# Side-chain replacements in a minibinder against a *Saponaria officinalis* SCP domain

The starting design was a helical minibinder of 79 residues, modelled with its second helix lying across the strands of an SCP domain-containing protein from *Saponaria officinalis*.

Target sequence: MRLLSLCTFITILSTISFTCRADDIQKQFLDTHNVARSQSRGPSPNLEGHLGFGSPYGENYKYGYGAFGPEQTVNTWISERSDYNHDSNTCKAKSDCSHYTQVVWRNSVYVGCAITYCGAGWPYVACEYYPPGNIPGQSPY

Starting design: SKEEIDKIMNSLSDPQKLLFLQFIATMKLIFILLIKNLSEADSKEDRKEIKKKYGKKGKEALEAYIEEMKKIKEEEAKQ

Here is the predicted structure of the unmutated complex.
Amino acid sequence: MRLLSLCTFITILSTISFTCRADDIQKQFLDTHNVARSQSRGPSPNLEGHLGFGSPYGENYKYGYGAFGPEQTVNTWISERSDYNHDSNTCKAKSDCSHYTQVVWRNSVYVGCAITYCGAGWPYVACEYYPPGNIPGQSPY
Amino acid sequence: SKEEIDKIMNSLSDPQKLLFLQFIATMKLIFILLIKNLSEADSKEDRKEIKKKYGKKGKEALEAYIEEMKKIKEEEAKQ
């Protein structure tokens, strides 16, 4: 048994779950992003999911009613591809493609994500990207 | 500033960058939940307890980040 696994498994269930959940969660987020990035030629920029003032990171958020995990969250963002027109680099009117464009943004090469649950089981997910994507006036690829 | 942030990121190894971004995501979720819970609170006592709860969560997230960063640096030193 590996020393790290022993420490995370034995010390405290909540600590062990948090550490293991964080590592497993990060892998699930990364793998789902990387599948989409390997299949994409990039989409249009959008204002949704933009960084707050002074933030150096691209961001994607998901929260609200429902039970969803890392893969479902990223797949929801990727599903915006169906509204995206690559040739014109545009999104359907009244739709949002900005989560998808950040997922596939070619110059964003690092991502870190977190998930937590509010009462009632509502998940809150954030992903941070570096270098930031969704830069106005630029195409993801 | 962008230059300061780029300097910080360039000083981190690839595994360290990933952990750092995960930490930033965690802190932003804690902040969002703090604000949401404060907006739903019914009393000053509830708001005080909410601030204390999410302050503790922020401290715990920072401590976990520091410990995990230490482990990454130790592992990299073996290579």
């Amino acid at each position: 048994m590996r020393l790290l696994s022993l420490c995370t498994f034995i010390t405290i269930l909540s600590t062990i779950s948090f550490t293991c959940r964080a590592d497993d969660i990060q892998k699930q987020f990364l793998d789902t992003h990387n599948v989409a990035r390997s299949q994409s030629r990039g989409p249009s920029p959008n204002l949704e999911g933009h960084l707050g003032f002074g933030s150096p990171y691209g961001e994607n958020y998901k929260y609200g009613y429902g039970a969803f995990g890392p893969e479902q969250t990223v797949n929801t963002w990727i599903s915006e591809r169906s509204d995206y027109n690559h040739d014109s680099n545009t999104c359907k009117a009244k739709s949002d493609c900005s989560h998808y464009t950040q997922v596939v943004w070619r110059n964003s090469v690092y991502v870190g994500c977190a998930i937590t649950y509010c009462g009632a089981g509502w998940p809150y997910v954030a992903c941070e990207y570096y270098p930031p994507g969704n830069i106005p006036g630029q195409s993801p690829y | 500033s962008k230059e300061e942030i780029d300097k910080i990121m360039n000083s981190l190894s690839d595994p360290q960058k990933l952990l750092f971004l995960q930490f930033i995501a965690t802190m932003k979720l804690i902040f969002i939940l703090l604000i949401k819970n404060l907006s739903e609170a019914d009393s000053k006592e509830d708001r005080k307890e909410i601030k204390k709860k999410y302050g503790k969560k922020g401290k715990e997230a920072l401590e976990a980040y520091i410990e995990e960063m230490k482990k990454i640096k130790e592992e990299e030193a073996k290579q």

All structures and binding effects were computed rather than measured, and may be mistaken.

On binder helix 1, Ile5 rested against target Pro56, while Asp6 and Met9 met target Tyr130. On helix 2, Asp14, Lys17 and Leu18 gathered around target Tyr110, and Leu21, Ala25, Leu29 and Ile32 formed a nonpolar stripe over the strands. Binder Lys28 made salt bridges with target Glu59 and Glu128. Each step modified the best design so far, called the template, and was compared with it.

## 1. Ala25→Asp

Ala25→Asp was predicted to impair binding. The alanine, in the middle of helix 2, had sat against target Cys113 and Ala126, and the variant could not be placed reliably. Aspartate probably paid a penalty for burying its charge on this nonpolar patch.

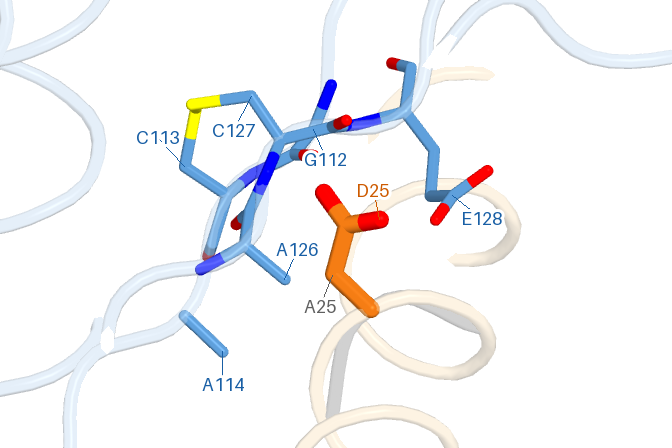
Ala25→Asp overlaid on the template pose, with the old side chain gray, the new one orange, and target residues, including Cys113 and Ala126, blue. The close-ups each come from a single predicted structure, whose polar contacts are dashed; some don't hold up in repeat predictions, and the text doesn't count them.

## 2. Leu21→Phe/Ile24→Val/Ala25→Ile

Leu21→Phe/Ile24→Val/Ala25→Ile scored below the template, and its position on the target became uncertain. Binder Leu21 had contacted target Tyr57, Tyr110, Val111, Glu128 and Tyr130, while binder Ile24 shared Tyr57 and Glu128. Enlarging positions 21 and 25 may have crowded the interface, although no replacement was isolated.

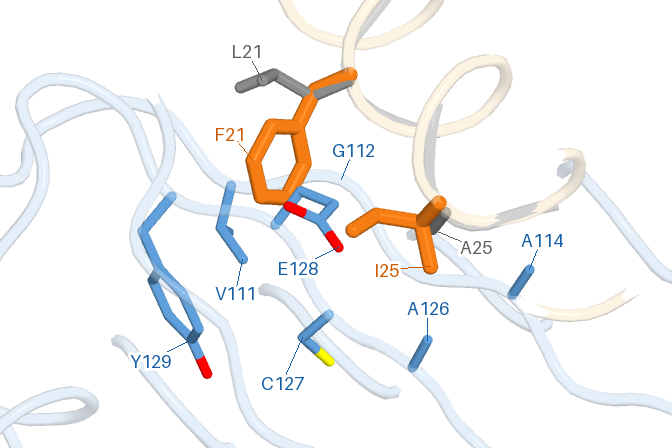
Leu21→Phe/Ala25→Ile overlaid on the template pose, near target Val111, Ala126 and Glu128.

## 3. Leu29→Phe/Leu33→His

The calculation disfavored Leu29→Phe/Leu33→His. Binder Leu29 had spanned target strand residues 114–116 and 124–126, and binder Leu33 had met target Cys118 and Tyr124. No dependable complex emerged, and either the bulk of phenylalanine or the polarity of histidine could have been responsible.

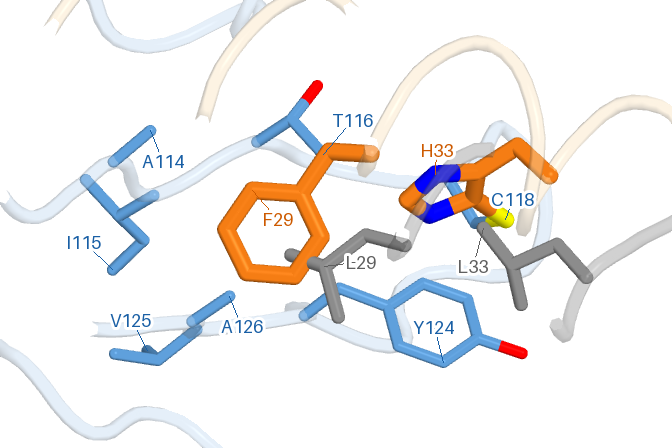
Leu29→Phe/Leu33→His beside target Ala114, Cys118 and Tyr124.

## 4. Leu29→Phe

Leu29→Phe alone also gave a poorer predicted binder, again without a reliable placement. The histidine was therefore not needed for a loss. The space that leucine had filled between target Ala114 and Tyr124 was probably too tight for a rigid ring.

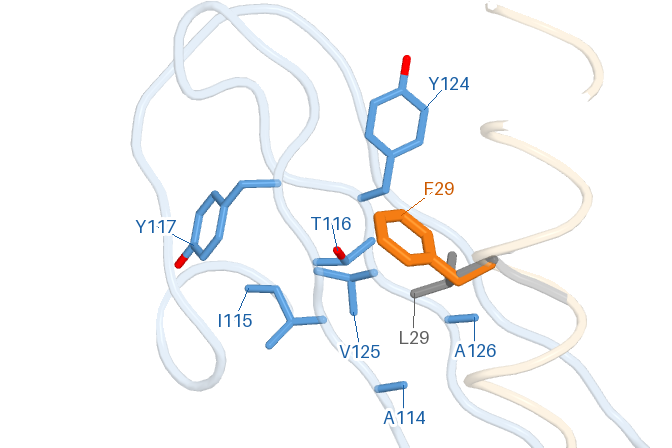
Leu29→Phe overlaid on the template pose, among target Ala114, Thr116 and Tyr124.

## 5. Ile5→Phe

Ile5→Phe was predicted to improve binding and entered the template. Where isoleucine had reached only Pro56 in a target loop, phenylalanine also engaged target Tyr57 and Tyr130. Aromatic rings pack well against proline and tyrosine, which plausibly explained the gain. As the binder shifted, its Lys28 gained packing and a hydrogen bond with target Tyr57 but lost the salt bridge to Glu128.

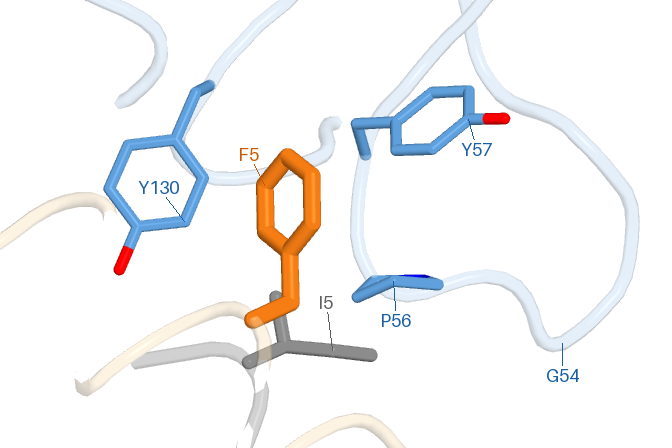
Ile5→Phe with target Pro56, Tyr57 and Tyr130.

## 6. Leu29→Thr

Leu29→Thr left predicted binding essentially unchanged and was not kept. Threonine retained most of the strand contacts, lost target Ile115, and hydrogen-bonded to target Thr116. Binder Lys36 reached target Trp122, while binder Ile32 left target Tyr61. The new polar interaction may have offset the smaller nonpolar surface.

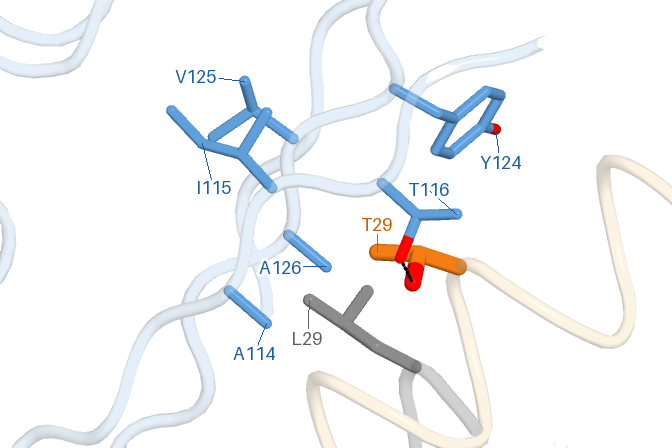
Leu29→Thr with target Ile115, Thr116 and Tyr124.

## 7. Met9→Phe/Ala61→Pro

The predicted effect of Met9→Phe/Ala61→Pro was negative, and the binding geometry was left unresolved. Binder Met9 had leaned on target Tyr130, whereas Ala61, in binder helix 3, had no stable target contact. The ring may have crowded the tyrosine, or proline, which lacks a backbone amide hydrogen, may have disturbed the helix.

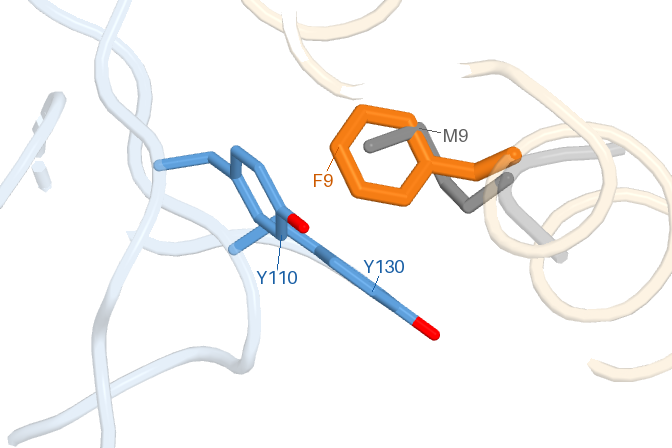
Met9→Phe overlaid on the template pose, near target Tyr110 and Tyr130.

## 8. Ile24→Leu/Ile32→Leu/Leu33→Met

Ile24→Leu/Ile32→Leu/Leu33→Met was favored by the calculation, and all three replacements were carried forward. Leu24 kept target Tyr57 but not Glu128, Leu32 preserved contact with target Tyr61 and Tyr124, and Met33 reached target Thr116 as well as Tyr124. Binder Lys28 moved from target Tyr57 to Tyr61 and Ala126, and binder Lys36 left target Tyr124. Methionine's reach and leucine's greater helix propensity than isoleucine may both have helped, but their contributions could not be separated.

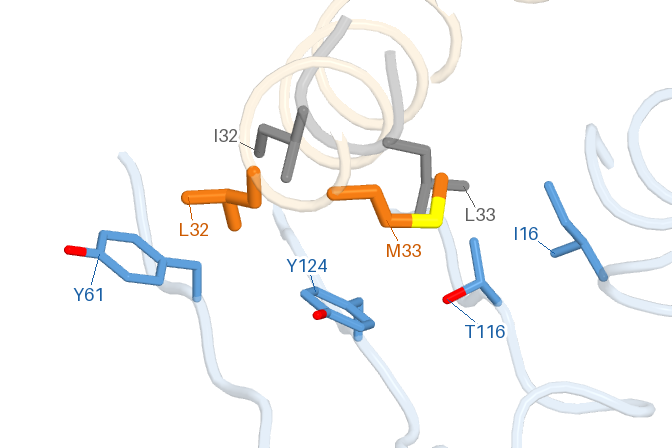
Ile32→Leu/Leu33→Met with target Tyr61, Thr116 and Tyr124.

## 9. Ala25→Asp/Thr26→Ile/Glu68→Val

Ala25→Asp/Thr26→Ile/Glu68→Val scored far below the template and yielded no trustworthy arrangement. Binder Thr26 and Glu68 had only grazed the target, whereas Ala25 had nestled against target Cys113, Ala114 and Ala126. Given step 1, aspartate was the likeliest cause, though the others may have added to the loss.

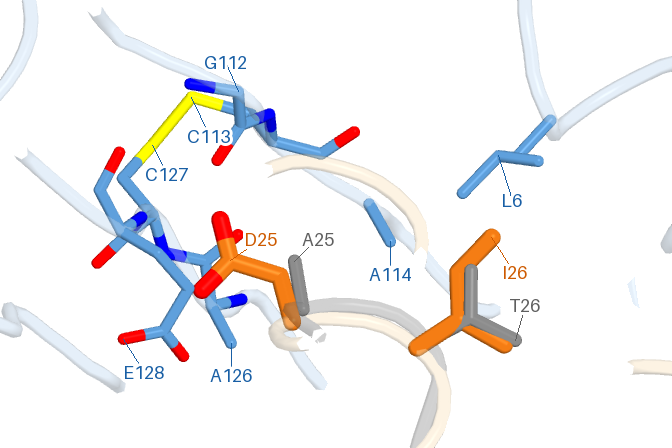
Ala25→Asp/Thr26→Ile overlaid on the template pose, near target Cys113, Ala114 and Ala126.

## 10. Phe5→Met

Phe5→Met was predicted to impair binding severely. Methionine kept target Pro56, Tyr57 and Tyr130 and added Pro132. In the shifted complex, binder Met9 and Leu21 gained target Tyr57, while binder Lys28 lost target Tyr61. These contacts did not explain so large a loss. With step 5, the result suggested that this site preferred a flat ring to a branched or flexible chain.

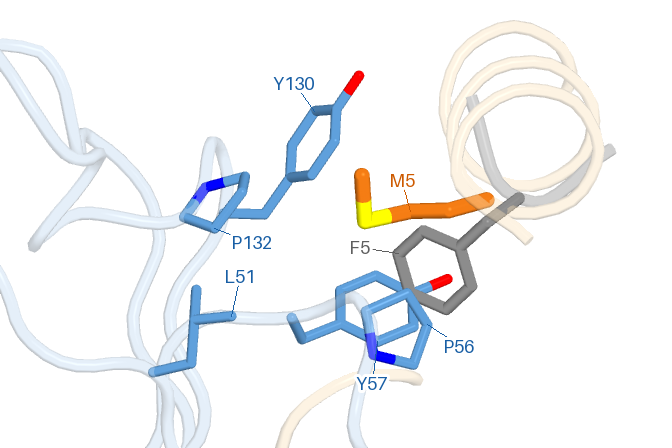
Phe5→Met with target Pro56, Tyr57, Tyr130 and Pro132.

## 11. Lys28→Ile/Glu60→Gln

Lys28→Ile/Glu60→Gln produced a much poorer predicted binder with no well-defined placement. Lys28 had laid its chain against target Tyr61 and Ala126 and paired its charge with target Glu59, a salt bridge that isoleucine cannot make. Because binder Glu60 had no persistent target contact, removing the lysine probably mattered more, although it was not tested alone.

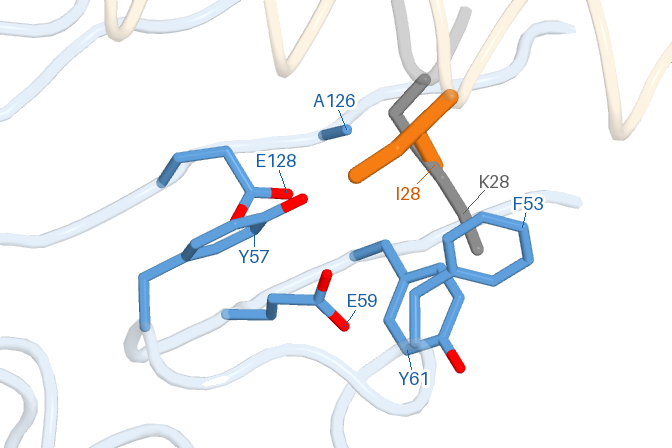
Lys28→Ile with target Glu59, Tyr61 and Ala126.

## 12. Leu29→Ile/Asn37→Glu

Leu29→Ile/Asn37→Glu scored above the template and succeeded it. Ile29 held target Ala114, Ile115, Tyr124, Val125 and Ala126, but both it and binder Met33 lost target Thr116. Binder position 37 made no lasting target contact before or after. No new contact accounted for the gain, which might have reflected a closer fit of isoleucine or an indirect effect of glutamate.

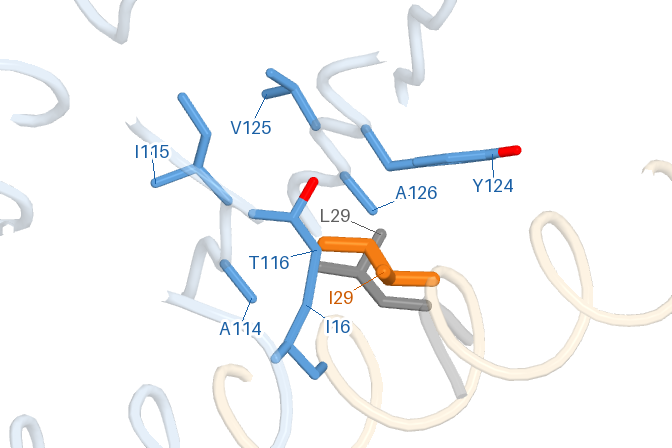
Leu29→Ile with target Ala114, Ile115, Thr116 and Tyr124.

## 13. Lys17→Leu/Leu21→Ile

Lys17→Leu/Leu21→Ile had a negative predicted effect. Leu17 kept target Tyr110 and added Tyr130, but Ile21 lost target Tyr110 and binder Ala25 lost target Ala114. Looser central packing may have outweighed the additions, which included a hydrogen bond from binder Gln22 to the backbone of target Cys113.

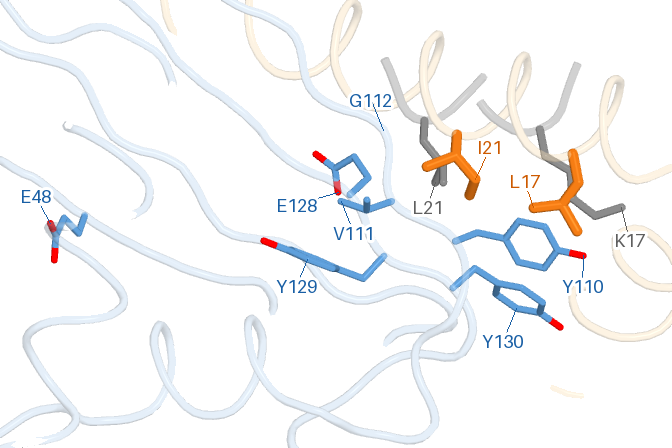
Lys17→Leu/Leu21→Ile with target Tyr110, Val111 and Tyr130.

## 14. Leu19→Ala/Ile30→Pro

Leu19→Ala/Ile30→Pro was strongly disfavored by the calculation. Neither residue at position 19 engaged the target consistently, while proline lost the contact of Ile30 with target Ile16. Binder Ile29 also traded target Val125 for Thr116. Proline probably distorted the main binding helix, although trimming Leu19 could also have weakened the fold.

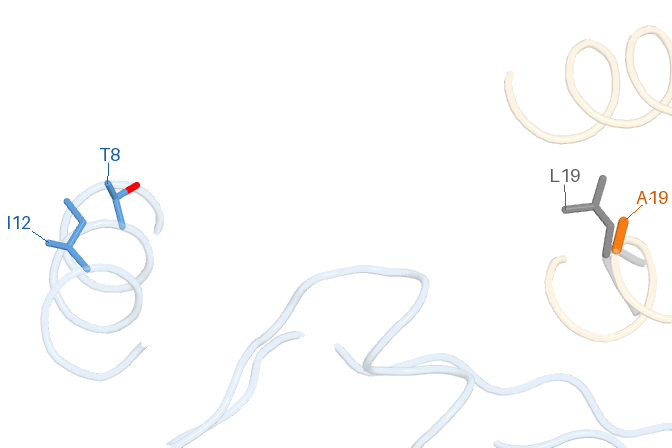
Leu19→Ala with target Thr8 and Ile12.

## 15. Glu68→Ser/Ile72→Met

Glu68→Ser/Ile72→Met scored about level with the template and was not adopted. Glu68 had merely brushed target Thr8, and neither new residue held a target contact, although binder Gln22 gained target Gln26. These helix 3 positions appeared to contribute little to the interface.

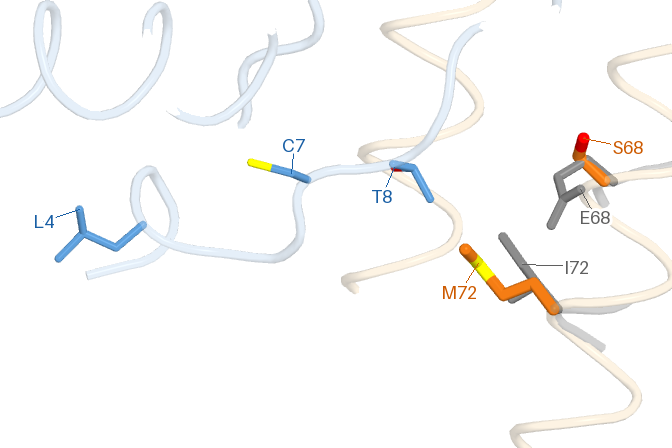
Glu68→Ser/Ile72→Met with target Leu4, Cys7 and Thr8.

## 16. Ala25→Tyr/Ile72→Val

Ala25→Tyr/Ile72→Val was predicted to impair binding greatly, and no convincing complex was obtained. Binder position 72 had just tolerated a change, which pointed toward the tyrosine. Like aspartate and isoleucine before it, tyrosine probably needed more room than target Cys113, Ala114 and Ala126 allowed.

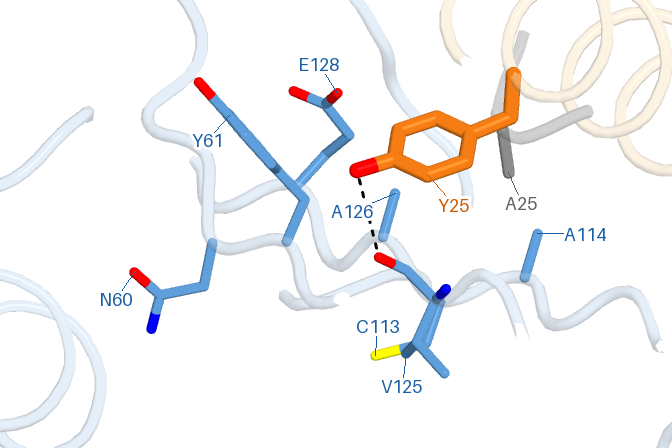
Ala25→Tyr with target Cys113, Ala114 and Ala126.

## 17. Ile29→Leu/Leu32→Ile

Ile29→Leu/Leu32→Ile, which restored two starting residues, scored far below the template. Leu29 added target Tyr61 as binder Lys28 lost it, and Ile32 lacked the contact of Leu32 with target Tyr63. Binder Gln22 and Lys36 gained target Gln26 and Tyr124, respectively. These exchanges hardly explained the size of the loss, but since the residues are isomers, the location of their branches apparently mattered.

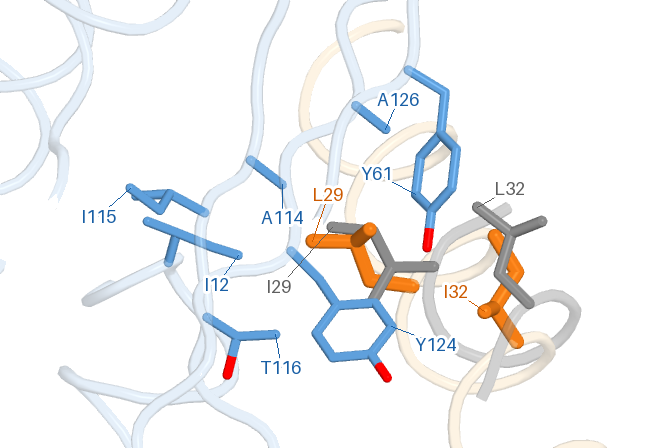
Ile29→Leu/Leu32→Ile with target Tyr61, Ala114 and Tyr124.

## 18. Lys2→Arg

The predicted effect of Lys2→Arg was roughly neutral, so the template stood. Arginine, near the start of helix 1, kept target Pro56 and added Pro132, while binder Gln22 gained target Gln26. With the charge conserved, extra contact at this edge seemed to count for little.

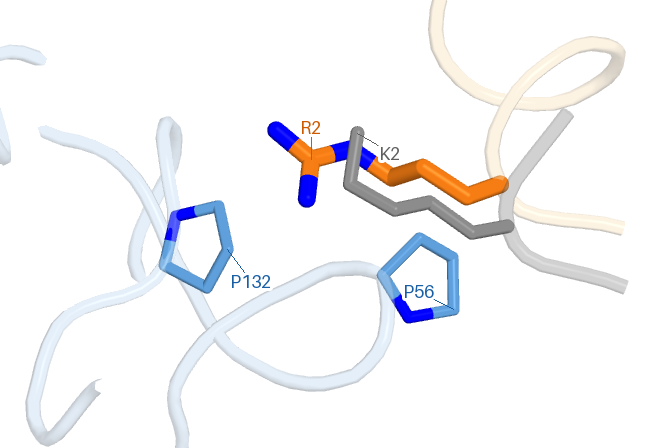
Lys2→Arg with target Pro56 and Pro132.

## The final design and the target's preferences

The best design came from step 12 and carried Ile5→Phe/Ile24→Leu/Leu29→Ile/Ile32→Leu/Leu33→Met/Asn37→Glu. It was a far better predicted binder than the starting design, with a confidently modelled interface.

Final design: SKEEFDKIMNSLSDPQKLLFLQFLATMKIIFLMLIKELSEADSKEDRKEIKKKYGKKGKEALEAYIEEMKKIKEEEAKQ

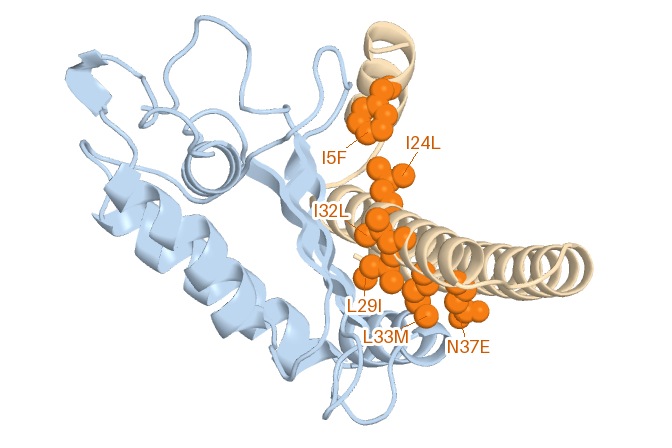
The final complex, with the target pale blue, the binder pale orange, and side chains that differ from the start as orange spheres.

The predictions favored a binder anchored by an aromatic ring at position 5, against target Pro56, Tyr57 and Tyr130, and by a closely fitted face of helix 2. On that face they preferred leucine at 21, a small alanine at 25, and lysine at 28 to pair with target Glu59. Isoleucine at 29 and leucine at 32 best suited the surface around target Tyr124, accompanied by binder Leu24 and Met33. These last four choices, like those at 21 and 28, rested on combined replacements. Binder Asp6 and Asp14 kept their hydrogen bonds to target Tyr130 and Tyr110 but were never varied.

The predictions disfavored designs with methionine at 5, charge or bulk at 25, loss of the lysine at 28, phenylalanine at 29, or proline within a helix. On this target, they appeared to reward side chains of the appropriate shape more than additional contacts.